A tyrosine on one of the target's helices, in the company of leucines, isoleucines and polar side chains, marked this binding site on a probable nicotinate-nucleotide adenylyltransferase from Bacillota. The starting design, a 74-residue minibinder, met the site with its first helix.

Target sequence: MKREKIGIMGGTFDPIHNGHLILAEYARTTFGLDKILFIPTGKPPHKDKDSISSNSHRYNMTLFAINSNPYYLISSIEIQRESIAYTIDTIKYLKSKFNYTDFYFILGSDSLYQIHKWKDYKELLGLCNFIVAKRQDLDNDNLKVKIKELSELYGSPLSILESPLIDISSTEIRNRVKKGLSIKYLVPESVEQYIEKNKLYKE

Starting design: MTADELDKAILATERDLYNLVDKYYLQRAKYEIAKGNNDEDDKFDFPGYTKKFISDFGKTLAKLDRLEAERAAL

Backbone model:
Amino acid sequence: MKREKIGIMGGTFDPIHNGHLILAEYARTTFGLDKILFIPTGKPPHKDKDSISSNSHRYNMTLFAINSNPYYLISSIEIQRESIAYTIDTIKYLKSKFNYTDFYFILGSDSLYQIHKWKDYKELLGLCNFIVAKRQDLDNDNLKVKIKELSELYGSPLSILESPLIDISSTEIRNRVKKGLSIKYLVPESVEQYIEKNKLYKE
Amino acid sequence: MTADELDKAILATERDLYNLVDKYYLQRAKYEIAKGNNDEDDKFDFPGYTKKFISDFGKTLAKLDRLEAERAAL
């Protein structure tokens, strides 16, 4: 039986933007993934309640952003979780829910360098495949060394993704809305309309 | 219902909405993959599944609206 390949795009998505979508689609097509699962993270219990948009808003913006791609799906598992949403707990849940599936966790190279700070990272590295988005050409040698180290120590299958360098951030989008500046083409039109209709990021 | 009972019912109903959407998008992705491969699974009645999803989502959203209105009246 052919094993299904599902990429995982986690994030706060406040809001999701075209940088996320471009990365997800490059990962999907470069590695022949069948689906990309977008997982908005829940609110951390120790942050101010006004520091990020509500779970419903972030989920809805993500849903509207991905609706045009039939290979994209969403999971509410992290926003439904009453505790802190650790990646290892999410991966374990997904593996229990999906049979005959190989998961590919998609992360930036900067996150890979910090993965030792993630809960149970040694176990996590053995649970799924990893797709590492390369930041800069100059980062290439350090990234290869880090990947070799993690592969040898923990048996983790890690692959480098070459994708366009797109410098779009949710923080800059939120700042532009606060200042009354356009965010057109930084996010899908449906997300732009959602932000305007719900008056998000205006304080 | 008490405020606490309403708060619990609202939370459960919100979770039902999330789960309906999660499942619909999963089924859509399965359907599109099967259709692209000319698999016999592409005979799945996705329009009928979508019609049922729209009905279930609408009923659950209406329930949420009623619960929220009742809670606000307390």

All structures and effects on binding described here were predicted by computation, and none was measured.

Trial 1 combined A29P and K30R in the binder's first helix, where A29 rested against target K35 and K30 only grazed it. The pair was predicted to be very harmful, and the binder could no longer be placed with confidence. Proline probably disrupted the helix, although neither substitution was tested alone.

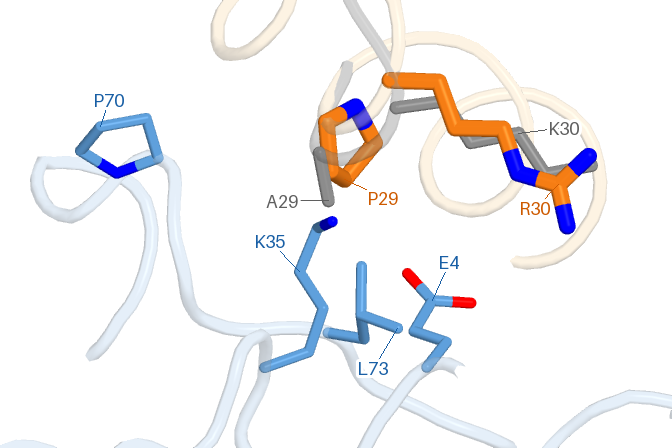
A29P and K30R near target K35, P70 and L73, with old side chains in gray, new ones in orange and target residues in blue. Throughout, dashed lines are the polar contacts of just the one model drawn; only those that persist from model to model count as bonds in the text.

In trial 2, Y18R replaced a binder tyrosine that hydrogen-bonded to target S56 and lay against Y59, S76, I79 and Q80. This variant was a far poorer predicted binder, with no reliable pose. A flexible, charged side chain was presumably a poor substitute for a flat ring on this partly nonpolar surface.

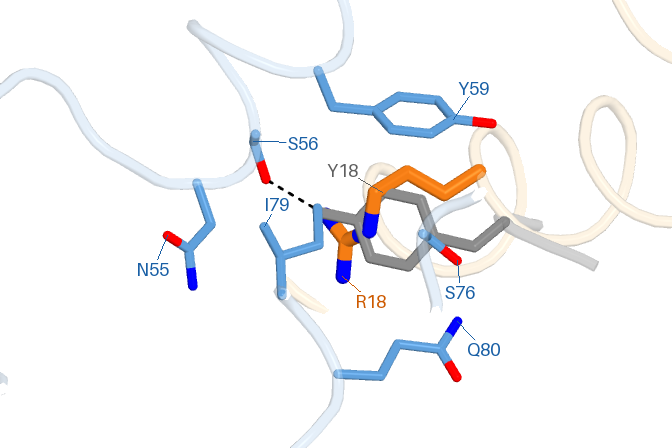
Y18R among target S56, Y59, S76, I79 and Q80.

Trial 3 made the substitution Y25V, at a tyrosine that touched target L63, N67 and L73 and hydrogen-bonded to N67. The result was superior by the score and became the working design. Valine settled against target strand residues L73 and I74. Binder R28 lost its bonds to the backbone of target N67 and N69, while the bond from binder Y18 moved to the backbone of target S56. A compact nonpolar group may have fitted the strand well enough to outweigh the lost hydrogen bonds.

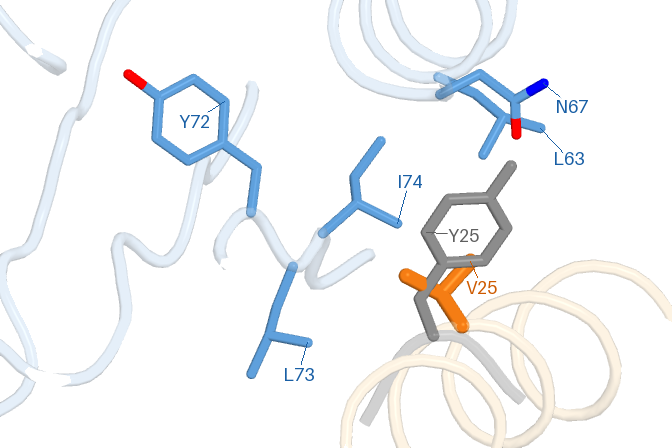
Y25V beside target L63, N67, L73 and I74.

Trial 4 paired V25A with E32P, shortening that valine on target L73 and I74 and replacing a glutamate that leaned on target P70. Together they were predicted to be very harmful, leaving no dependable binding geometry. Lost nonpolar contact, a proline in the helix, or both could have been responsible.

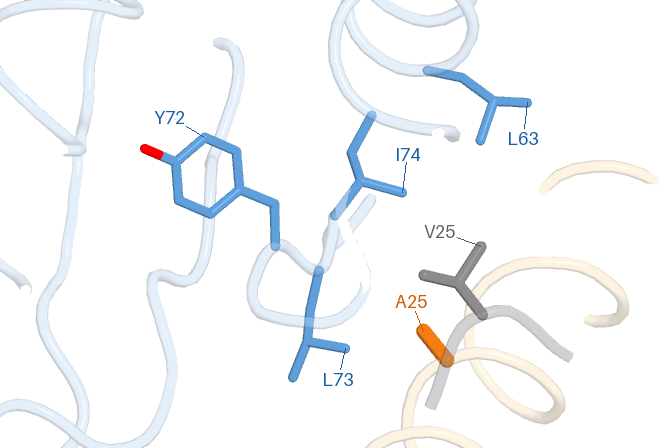
V25A with target L63, Y72, L73 and I74.

R15W and A29N came together in trial 5. Binder R15 lay against target Q80, hydrogen-bonded to its backbone and formed a salt bridge with E82, whereas binder A29 just brushed target K35, P70 and L73. The variant was far inferior by the score, and its placement was uncertain. Losing the arginine's polar contacts may have contributed, but the two effects could not be separated.

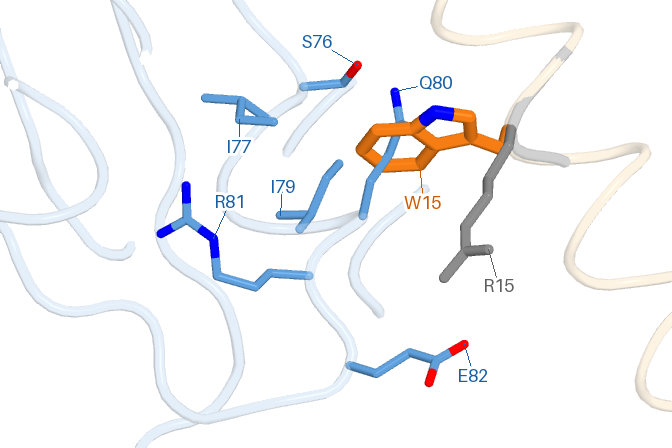
R15W, laid onto the earlier design's pose, near target I79, Q80 and E82.

Trial 6 changed the same arginine alone, with R15L at the contact to target Q80 and E82. This gave a poorer predicted binder. Leucine still touched Q80 but made neither the backbone hydrogen bond nor the salt bridge, suggesting that polar interactions were useful at this end of the site.

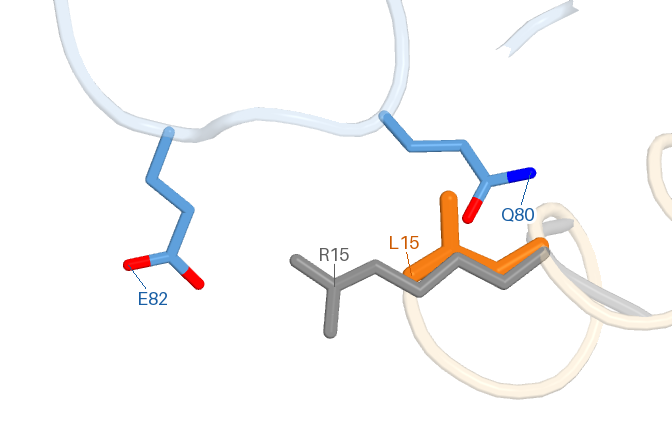
R15L next to target Q80 and E82.

In trial 7, N19Y and R28N altered two hydrogen-bonding residues of the binder: N19 reached target Q80, and R28 reached target N67. The combination was predicted to be very harmful, and no convincing pose emerged. Tyrosine may have been too bulky for the first bond, or asparagine too short for the second.

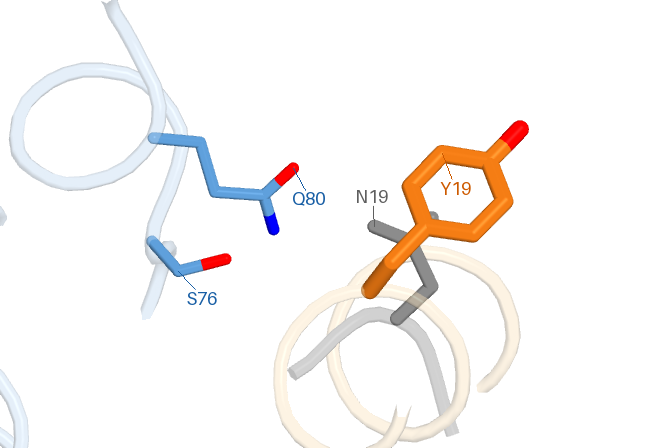
N19Y beside target S76 and Q80.

Trial 8 introduced L26P and A29L where binder L26 sat on target L73 and binder A29 skimmed target K35, P70 and L73. By the score it was far inferior to the working design, and it could not be positioned reliably. A proline within the contact helix was again a plausible cause, though crowding by the new leucine was also possible.

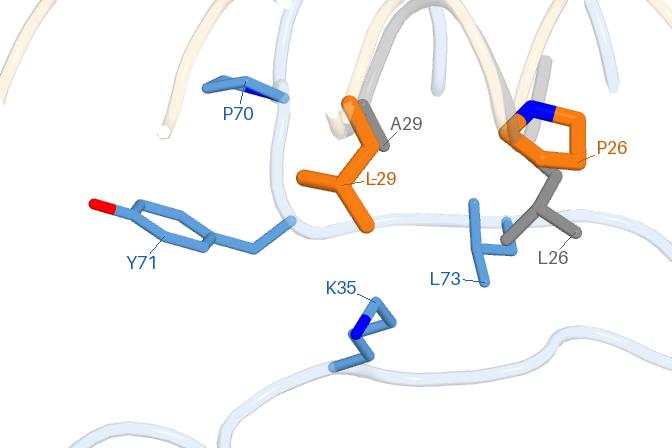
L26P and A29L near target K35, P70, Y71 and L73.

Trial 9 tested D22Y. The binder's aspartate hydrogen-bonded to target Y59 and to both the side chain and backbone of S76, while resting against S75 and S76. This single substitution was predicted to be very harmful and yielded no trustworthy pose. A large ring probably could not reproduce the close network formed around a small carboxylate.

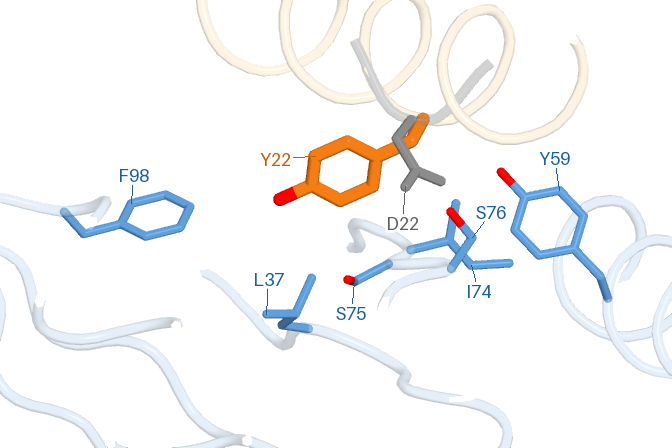
D22Y, laid onto the earlier design's pose, among target Y59, I74, S75 and S76.

Trial 10 joined A29S to L61Q. Binder A29 had only glancing contact with target K35, P70 and L73, and L61, on the binder's second helix, had no consistent contact with the target. The pair was predicted to be helpful, and both joined V25 in the working design. Serine hydrogen-bonded to the backbone of target P70, while glutamine found no steady partner at this stage. The added bond offered a plausible explanation, but neither substitution was isolated.

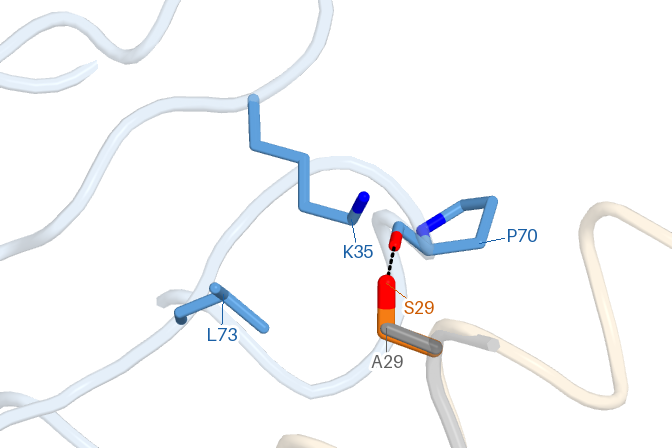
A29S with target K35, P70 and L73.

In trial 11, Y18L and R28Q were made together. Binder Y18 bonded to the backbone of target S56 and contacted Y59, S76, I79 and Q80, and binder R28 bonded to target N67. A far poorer predicted binder resulted. Leucine retained the contacts with Y59, S76 and I79 but lost S56 and Q80, and glutamine scarcely reached N67. Both replacements seemed too short, although their shares of the loss were unknown.

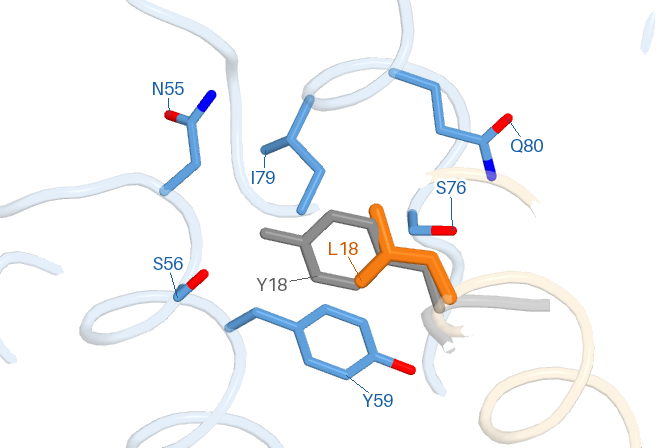
Y18L among target S56, Y59, S76, I79 and Q80.

Trial 12 applied V25Y, returning the starting tyrosine in place of the valine on target L73 and I74. The reversal was far inferior by the score. Tyrosine regained target L63 and N67, binder R28 recovered its bonds to the target backbone, and binder I33 touched target K35. However, binder D22 lost a backbone hydrogen bond to target Y59, and binder L26 left target L73. As in trial 3, close seating against the strand appeared to matter more than extra bonds around N67.

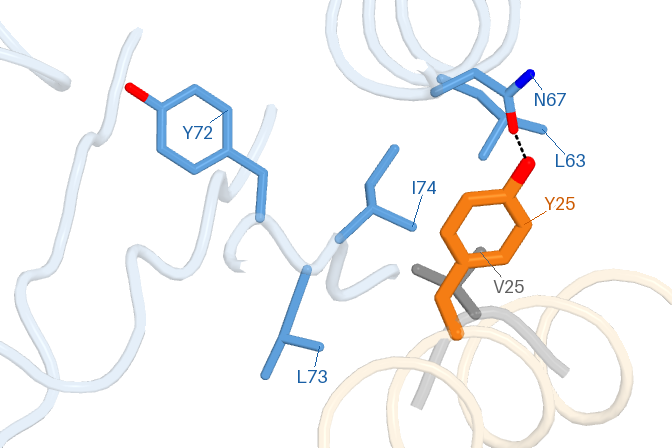
V25Y beside target L63, N67, L73 and I74.

Trial 13 combined Y18M and D22L, replacing the ring that spanned target S56, Y59, S76, I79 and Q80 and the aspartate bonded to target Y59 and S76. The change was predicted to be very harmful, with no well-defined complex. Neither new side chain could supply the original hydrogen bonds, so nonpolar bulk alone was probably insufficient here.

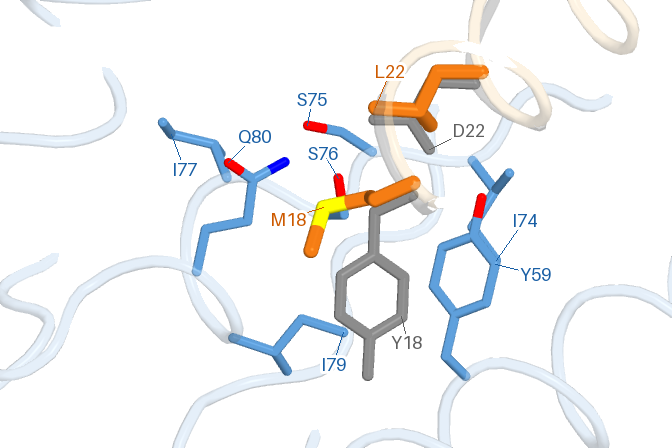
Y18M and D22L, laid onto the earlier design's pose, near target Y59, S76, I79 and Q80.

In trial 14, D22N changed that same partner of target Y59 and S76, and I33D replaced an isoleucine resting on target Y71. The variant was a far poorer predicted binder and lacked a credible pose. Asparagine swaps an accepting oxygen for a donor group, which may have upset the network, but a new charge against Y71 could also have been costly.

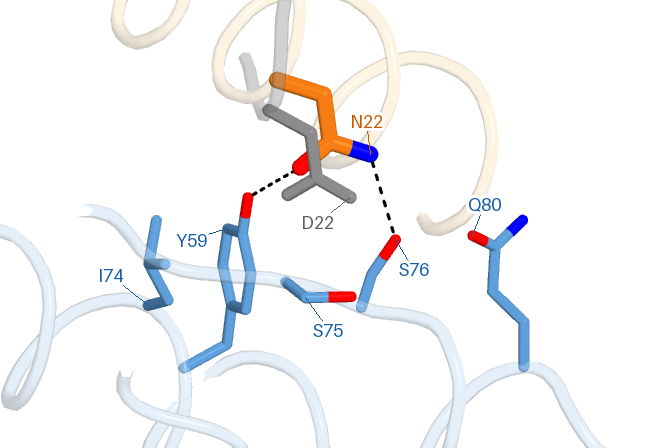
D22N with target Y59, I74, S75, S76 and Q80.

Trial 15 made V21G, removing a binder side chain that lay on target Y59 and L63. It was predicted to be helpful and was carried into the working design. Glycine made only faint contact with target Y59, L63 and I74, but binder Y18 gained contacts with target N55 and S56 and a backbone hydrogen bond to Y59. Although glycine usually costs helix stability, the freed space may have let the helix sit closer to the target.

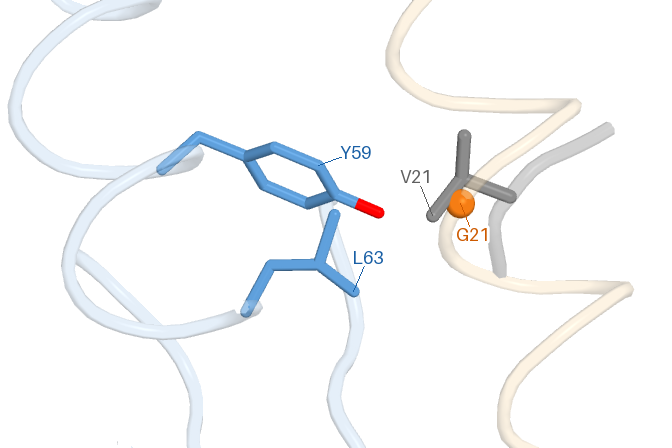
V21G facing target Y59 and L63.

The best design overall came from trial 15 and carried V21G, Y25V, A29S and L61Q. It was a far better predicted binder than the start, with a confidently modelled interface.

Final design: MTADELDKAILATERDLYNLGDKYVLQRSKYEIAKGNNDEDDKFDFPGYTKKFISDFGKTQAKLDRLEAERAAL

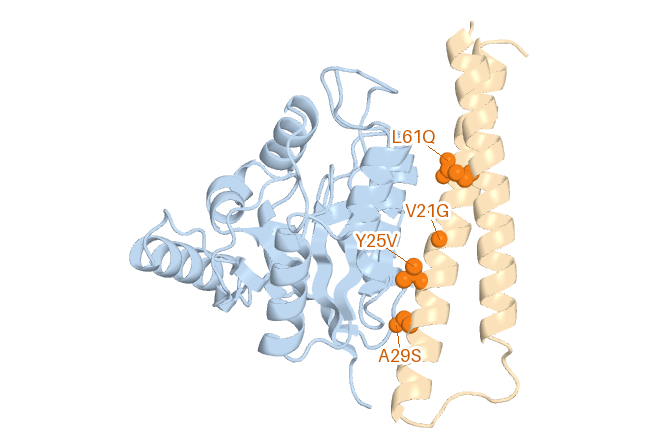
The whole final complex, with the target in pale blue, the binder in pale orange and side chains that differ from the start as orange spheres.

The predictions favored a binder helix seated closely against target Y59 and S76, anchored by a tyrosine at position 18 and an aspartate at 22. Near these anchors they preferred modest size: glycine at 21, and valine at 25 against target L73 and I74. Arginine was preferred to leucine at 15, although it kept only its contact with target Q80 in the final model.

Support was weaker for positions never varied alone. On the polar side, binder N19, R28, S29 and Q61 ended up hydrogen-bonded to target Q80, N67, the P70 backbone and N60, respectively. On the nonpolar side, binder L26, I33 and F57 covered target L73, Y71 and L63. The predictions argued against replacing binder Y18 or D22, against a bulky ring at 25 and, on the evidence of paired substitutions only, against proline in the contact helix.